Designing a minibinder for L-dopachrome isomerase

Target, L-dopachrome isomerase from Valvatida (possibly one domain of it): MPVLKIITNIPKGEMASDLELKLSNKLKECITQWKEQYFTIWLLPGQRIIRGRDNSPNAIIELYCCAAFNDTETNRQITRLLIEFSSKELGIAQDRMSVLLYRLKSDCVGLANGTLVSDLVPEHTDLHRLSS

Starting binder, 86 residues: GIDFKVKKEGNKYTFKSDEFVVIFIVLPDNGIKSIVLYEVDDPDNPVPFYVKEALLKSLIEQSKDFEEALSKLADLVVQAYIMYGQ

The site on the target includes the N-terminal Met1, a patch around Lys35 and Tyr38, and a stretch from Val109 to Leu127 containing a short helix at Val117 to Leu120. The binder meets it with strand residues 20 and 39, the loops around positions 42 and 50, and two helices. All structures and outcomes here are computed rather than measured, and may be mistaken. Each variant is compared with the parent sequence, meaning the best design so far.

Variant 1. Should we worry that Phe20→Tyr and Gln86→Asn might harm binding? Prediction: No, binding stays about the same. Tyr20 adds a hydrogen bond to its packing on target Tyr38, and Asn86 bonds to target Lys35 and Leu127. Binder Glu39 and Asp42 lose polar contacts, which may offset these gains. The parent sequence stays.

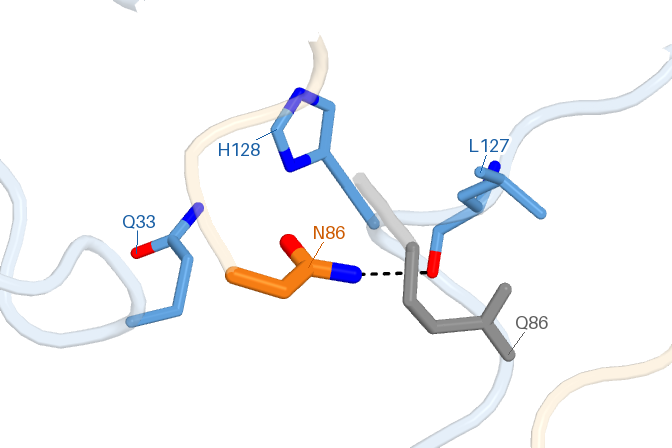
Gln86→Asn near target Gln33, Leu127 and His128, with the old binder laid onto the new pose, the old side chain gray, the new one orange and target residues blue. Dashes in these pictures mark polar contacts in a single prediction; the text counts only contacts that most of the models share.

Variant 2. Do Tyr50→Trp and Gln79→Phe make a stronger binder? Prediction: No, a far weaker one. In the parent sequence, loop residue Tyr50 lies against target Leu120, Val121 and Pro122, while Gln79, in the second helix, bonds to the backbone of target Ala112. The variant cannot be placed reliably, so neither change can be singled out. Both are dropped.

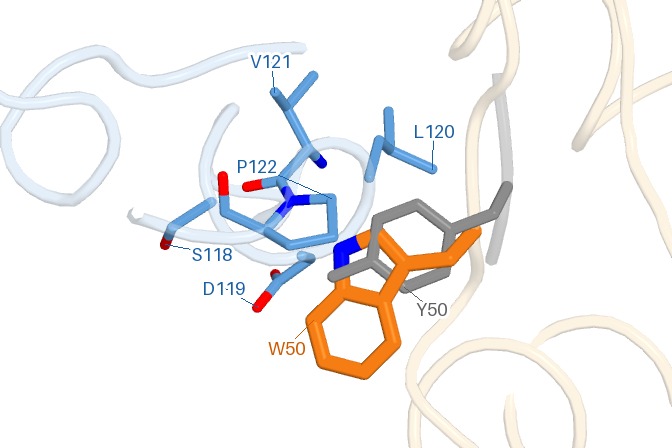
Tyr50→Trp beside target Ser118 to Pro122.

Variant 3. Does Gln62→Arg increase binding, decrease it or leave it unchanged? Prediction: Binding decreases. Gln62, in the first helix, hydrogen-bonds to target Asn113, which arginine only grazes. The shorter, neutral amide probably suits this partner better, so Gln62 stays.

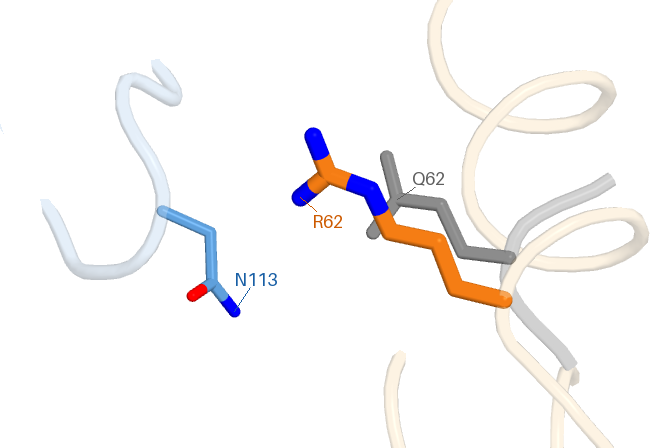
Gln62→Arg beside target Asn113.

Variant 4. Is the binder worse after Tyr50→Ile, Leu76→Lys and Gln86→Glu? Prediction: Yes, it binds far worse. No dependable pose emerges. Leu76, in the second helix, normally rests on target Ala112 and Thr115, where a charge may be unwelcome, but the other changes could equally be responsible. None is kept.

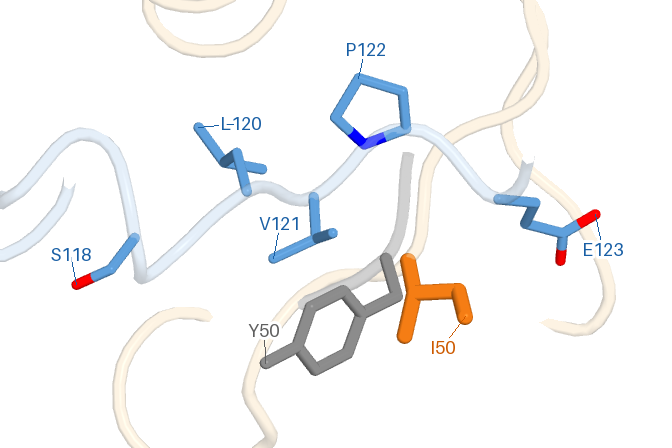
Tyr50→Ile beside target Ser118 and Leu120 to Glu123.

Variant 5. Would you expect Pro48→Gln, Tyr50→Lys and Gly85→Phe to loosen the binder's hold? Prediction: No, they tighten it. Lys50 keeps the backbone hydrogen bond to target Leu120 and extends its packing to target Asp119. Phe85, ending the second helix, reaches target Val121, while Gln48 makes little contact. The added packing may outweigh contacts lost by binder Glu39 and Gln79. All three changes enter the parent sequence, with the credit undivided.

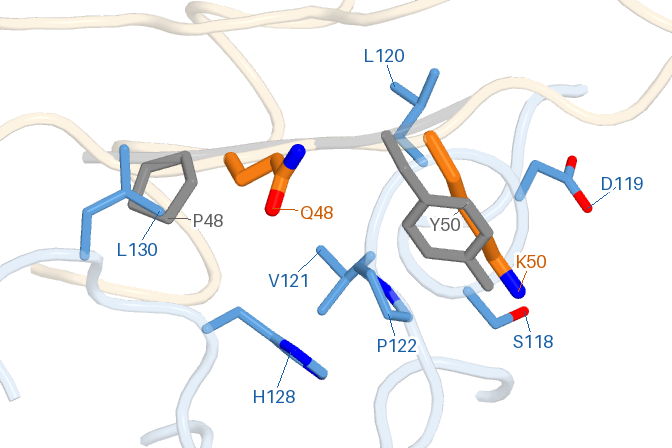
Tyr50→Lys and Pro48→Gln near target Ser118 to Pro122, His128 and Leu130.

Variant 6. Is there cause for concern about binding with Phe49→Leu, Lys50→Tyr and Gln86→Asn? Prediction: No, it is about unchanged. Leu49 eases off target Leu120 as binder Val51 comes onto it. Tyr50 keeps the backbone bond but packs only on target Pro122, and Asn86 gives up packing on target Tyr38. Gains and losses may cancel. The parent sequence stands.

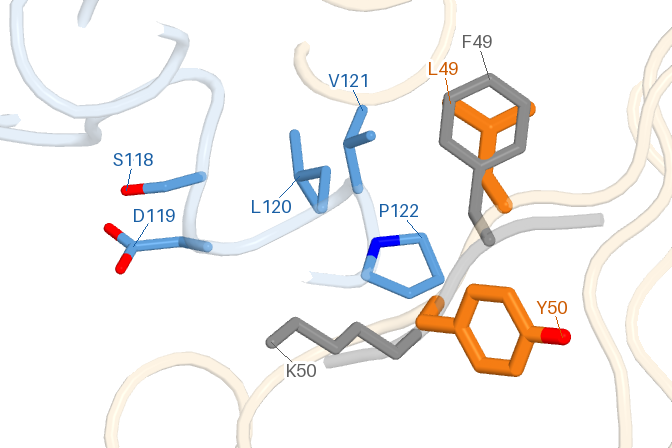
Lys50→Tyr and Phe49→Leu beside target Ser118 to Pro122.

Variant 7. Does the variant with Phe20→Tyr, Phe49→His and Leu76→Ile bind more strongly? Prediction: No, much more weakly. The old side chains touch target Tyr38, Leu120 and Ala112 respectively, and the new complex is too uncertain to read. Tyr20 is tolerated in variant 1, so suspicion falls more on polar His49 or β-branched Ile76. The variant is discarded.

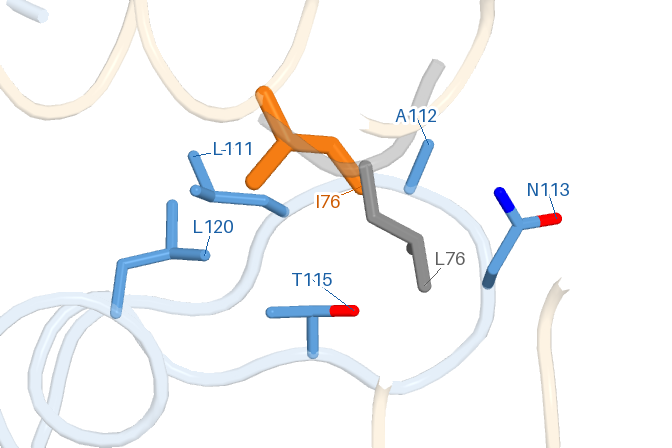
Leu76→Ile near target Leu111 to Asn113, Thr115 and Leu120.

Variant 8. How would you classify binding after Asp42→Tyr and Phe49→Leu: increased, decreased or unchanged? Prediction: Essentially unchanged. Tyr42 packs on target Lys35, which aspartate only brushes in the parent sequence. Leu49 and binder Val51 both meet target Leu120, but binder Lys50 and Phe85 lose some packing. This apparently even trade is not carried forward.

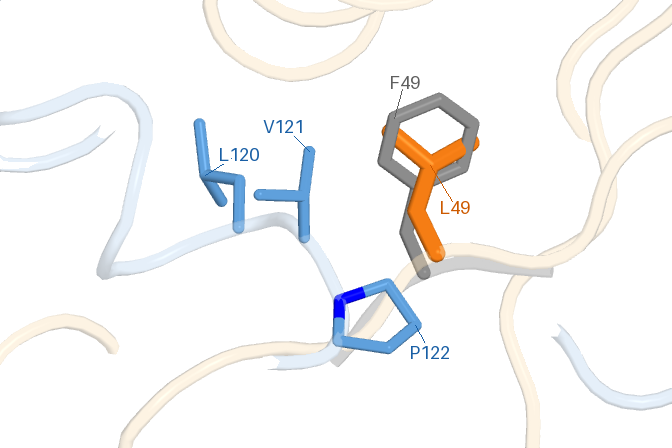
Phe49→Leu beside target Leu120, Val121 and Pro122.

Variant 9. Do Lys52→Ser, Ile82→Pro and Tyr84→Met leave a poorer binder than the parent sequence? Prediction: Yes, it binds worse. Ser52 replaces a salt bridge to target Asp119 with a hydrogen bond. Pro82 still meets target Met1 and Tyr38, but neighboring Met83 loses its backbone bond to target Met1. Tyr84 spans target Cys66, Ala67, Ser106, Val117 and Val121, whereas methionine reaches only Val121. Losing the ring is a plausible cause, though untested alone. All three are dropped.

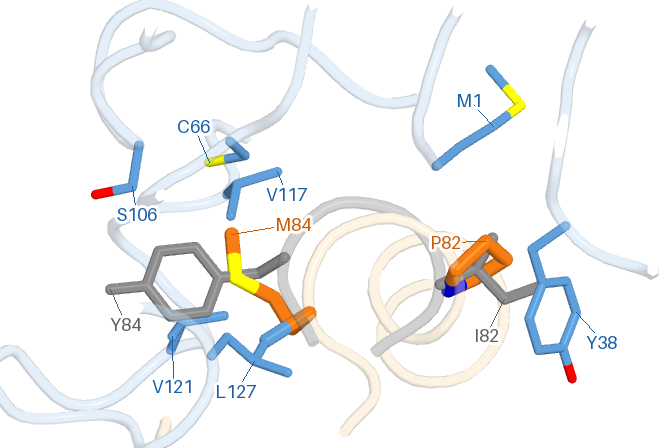
Tyr84→Met and Ile82→Pro among target Met1, Tyr38, Cys66, Ser106, Val117, Val121 and Leu127.

Variant 10. Will Glu39→Asp, Gln48→Arg and Val77→Leu loosen the hold on the target? Prediction: Yes, greatly. The shorter Asp39 keeps the salt bridge to target Lys35 but loses the hydrogen bond to target Tyr38. Leu77 now presses on target Leu120, Arg48 engages target Glu123, and binder Lys50 loses its backbone bond and packing with target Leu120. The loop seems to have slipped from its anchor. The parent sequence remains.

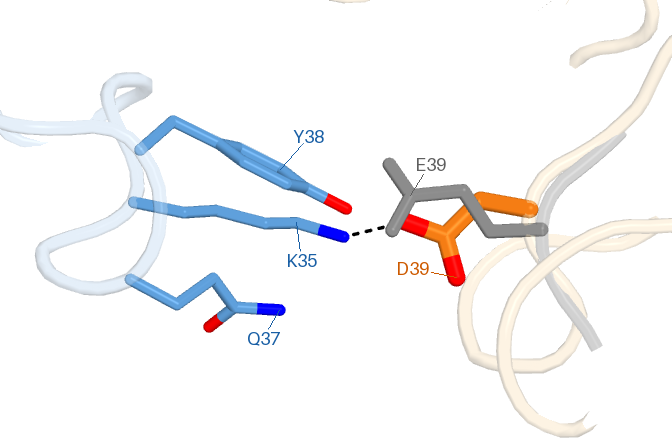
Glu39→Asp beside target Lys35, Gln37 and Tyr38.

Variant 11. Need we worry about binding after Asp42→Tyr and Gln86→Asn? Prediction: Yes, it worsens. Tyr42 finds no lasting partner, and Asn86 packs on target Trp34 instead of Tyr38. Elsewhere, binder Glu39 loses its bond to target Tyr38 and binder Lys52 its backbone bond to target Asp119. Both changes appear in earlier neutral variants, so context seems to matter. Neither is kept.

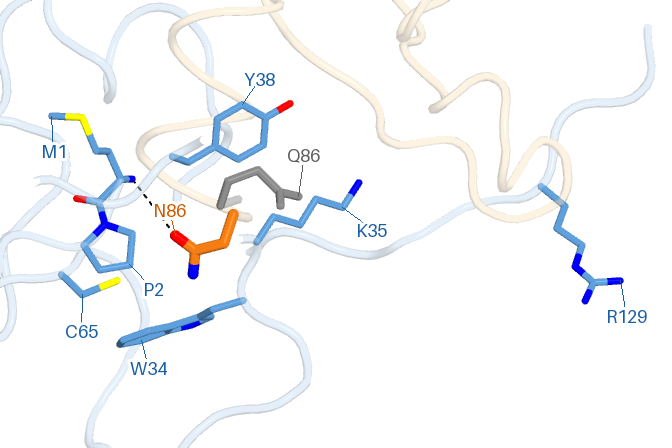
Gln86→Asn near target Met1, Pro2, Trp34, Lys35 and Tyr38.

Variant 12. Is the variant with only Phe49→Leu a stronger binder? Prediction: Yes, stronger. Leucine has little contact with target Leu120, but binder Val51 now packs there, while binder Phe85 eases off target Val121. The smaller side chain may let the loop settle better. This also suggests that the accompanying changes in variants 6 and 8 cancel a benefit. Leu49 joins the parent sequence.

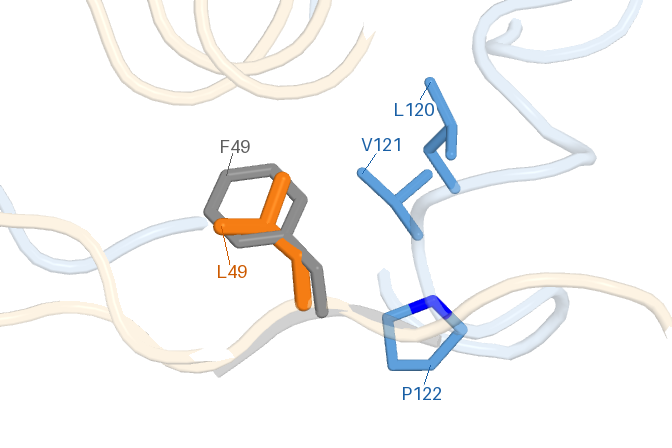
Phe49→Leu next to target Leu120, Val121 and Pro122.

Variant 13. With Phe85→Glu and Gln86→Arg, does binding rise, fall or stay level? Prediction: It falls sharply. The binder's tail rearranges: Glu85 meets target Met1 and Tyr38, and Arg86 leaves Tyr38 for target Pro2, Trp34, Lys35, Cys65 and Ala67. Binder Phe20 comes off target Tyr38. Placing charges among largely nonpolar residues may be costly, but the contacts alone do not explain so large a drop. Both changes are rejected.

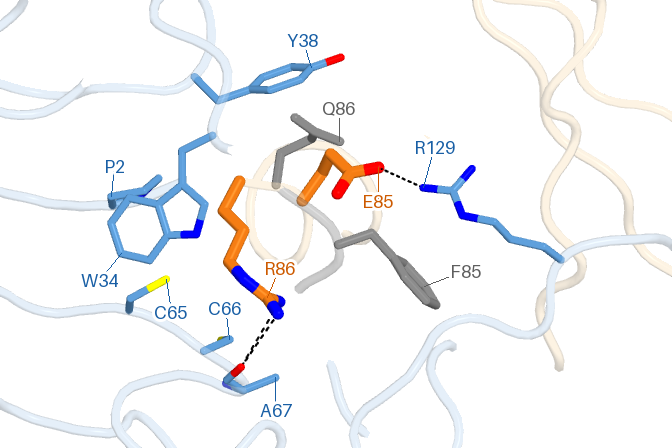
Gln86→Arg and Phe85→Glu among target Pro2, Trp34, Tyr38, Cys65 to Ala67 and Arg129.

Variant 14. Is the binder worse with Asn45→Lys, Lys50→Tyr and Phe85→Gly? Prediction: Yes, far worse. Previously unengaged, position 45 now meets target Arg129, bringing like charges together. Tyr50 keeps the packing but lacks lysine's hydrogen bond to the backbone of target Val121, and Gly85 makes only glancing contact. Undoing much of variant 5 may contribute, although no change is isolated. The parent sequence stays.

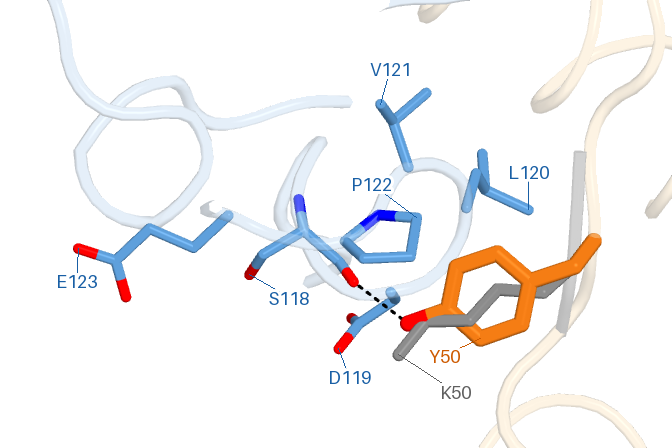
Lys50→Tyr beside target Ser118 to Glu123.

Variant 15. Would Met83→Phe and Phe85→Leu loosen the binder's grip? Prediction: Yes, it loosens. Phe83 retains the backbone bond and packing with target Met1 but loses target Val109, which flexible methionine may reach more easily than a rigid ring. Leu85 gains a bond from its backbone to target Arg129, evidently without compensating. Neither change is retained.

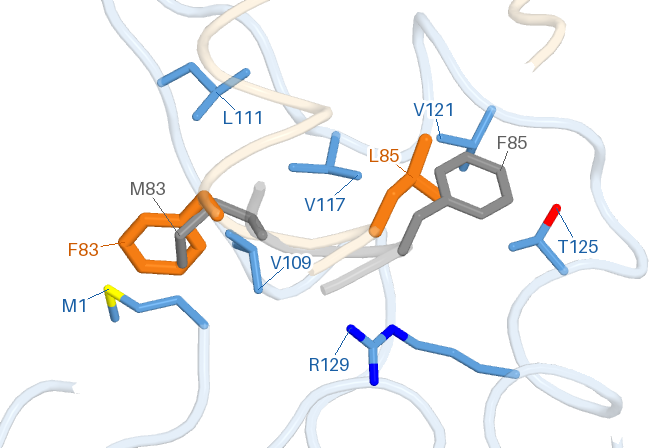
Met83→Phe and Phe85→Leu near target Met1, Val109, Leu111, Val117, Val121 and Arg129.

Variant 16. Should Leu49→Ile raise concern about binding? Prediction: Yes, binding weakens. Isoleucine packs on target Leu120 more than leucine does, but binder Lys50 loses its packing on target Leu120 and Val121. Branching close to the backbone may shift the loop at its neighbor's expense. Leu49 stays.

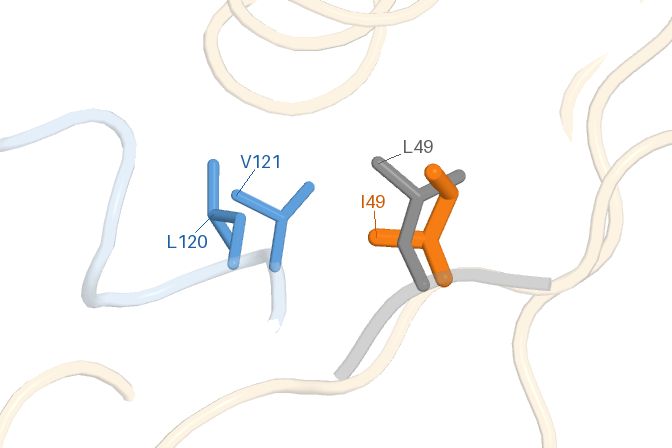
Leu49→Ile beside target Leu120 and Val121.

Variant 17. Do Phe20→Tyr and Lys50→Arg give a stronger binder? Prediction: Yes, it is stronger. Tyr20 trades packing on target Tyr38 for a hydrogen bond. Arg50 keeps lysine's contacts, adding a hydrogen bond to the backbone of target Ser118 and a salt bridge to target Glu123. Its broad guanidinium group can serve several partners at once, which plausibly helps, though it is not tested alone. Both changes enter the parent sequence.

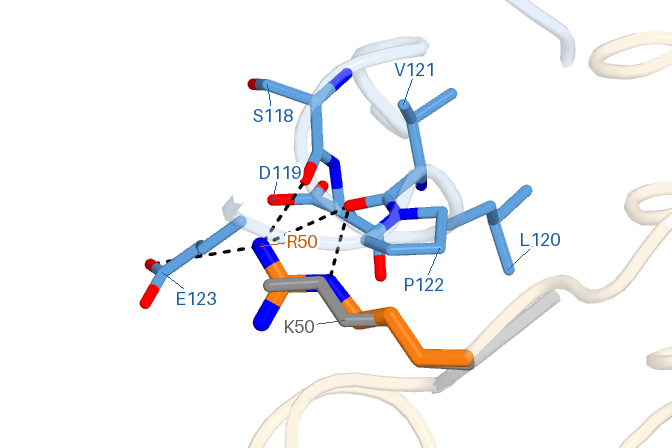
Lys50→Arg beside target Ser118 to Glu123.

Variant 18. Is binding increased, decreased or unchanged by Val77→Ile and Gln79→Phe? Prediction: Decreased. Phe79 packs on target Leu111, as glutamine does. Ile77 moves onto target Leu120, while binder Val51 and Leu55 lose that residue and binder Lys52 loses its backbone bond to target Asp119. As in variant 10, extra bulk at position 77 may crowd out the loop. Both changes are dropped.

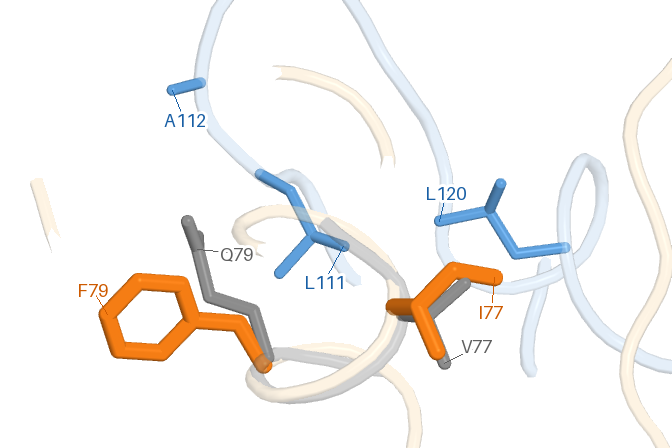
Gln79→Phe and Val77→Ile near target Leu111, Ala112 and Leu120.

Variant 19. Does Leu76→Glu make the binder worse than the parent sequence? Prediction: Yes, it binds worse. Leucine covers target Ala112 and Thr115, whereas glutamate touches only Thr115 and gains no salt bridge. This patch probably prefers a nonpolar side chain, so Leu76 stays.

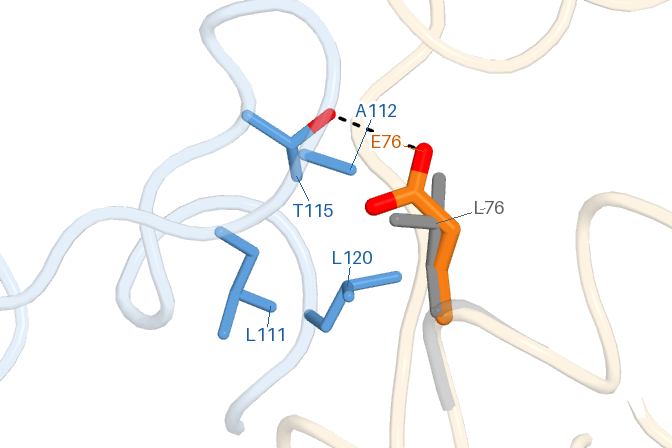
Leu76→Glu near target Leu111, Ala112, Thr115 and Leu120.

The best design overall is variant 17: GIDFKVKKEGNKYTFKSDEYVVIFIVLPDNGIKSIVLYEVDDPDNPVQLRVKEALLKSLIEQSKDFEEALSKLADLVVQAYIMYFQ

It differs from the start by Phe20→Tyr, Pro48→Gln, Phe49→Leu, Tyr50→Arg and Gly85→Phe. It is predicted to bind far better, and its interface is modelled with confidence.

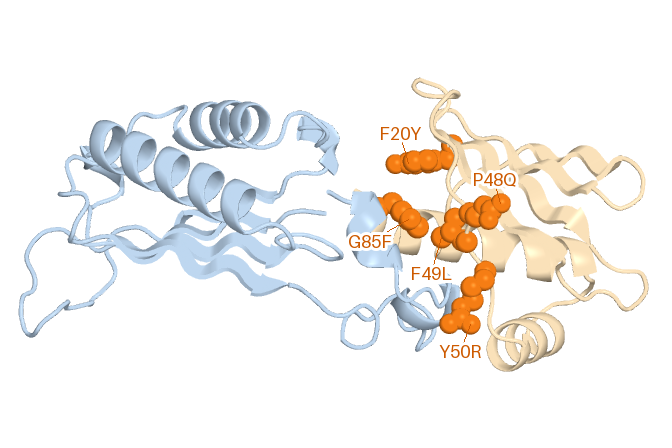
The final complex, with the target pale blue, the binder pale orange and side chains that differ from the start as orange spheres.

What does this target want from a binder? The predictions favor a loop held against target Asp119 to Glu123 by backbone hydrogen bonds from binder positions 50 and 52. Long, positive side chains suit these positions: Arg50 pairs with target Glu123 and Lys52 with target Asp119. Binder Val51, Leu55 and Ala80 enclose target Leu120, and leucine at 49 does better than phenylalanine or isoleucine.

Along the second helix, the predictions favor nonpolar Leu76 over target Ala112 and Thr115, Ile82 and flexible Met83 at target Met1, and the broad ring of Tyr84 between target Cys66 and Val121. Polar contacts complete the site: binder Gln62 with target Asn113, binder Glu39 and Asp42 with target Lys35, and binder Tyr20 and Glu39 with target Tyr38.

They disfavor arginine at 62 and glutamate at 76. Less certainly, because these come in combination, they also disfavor extra bulk at 77, phenylalanine at 79, replacing Phe85 and a charged tail. New contacts tend not to pay in these models when they pull the loop away from target Asp119 and Leu120.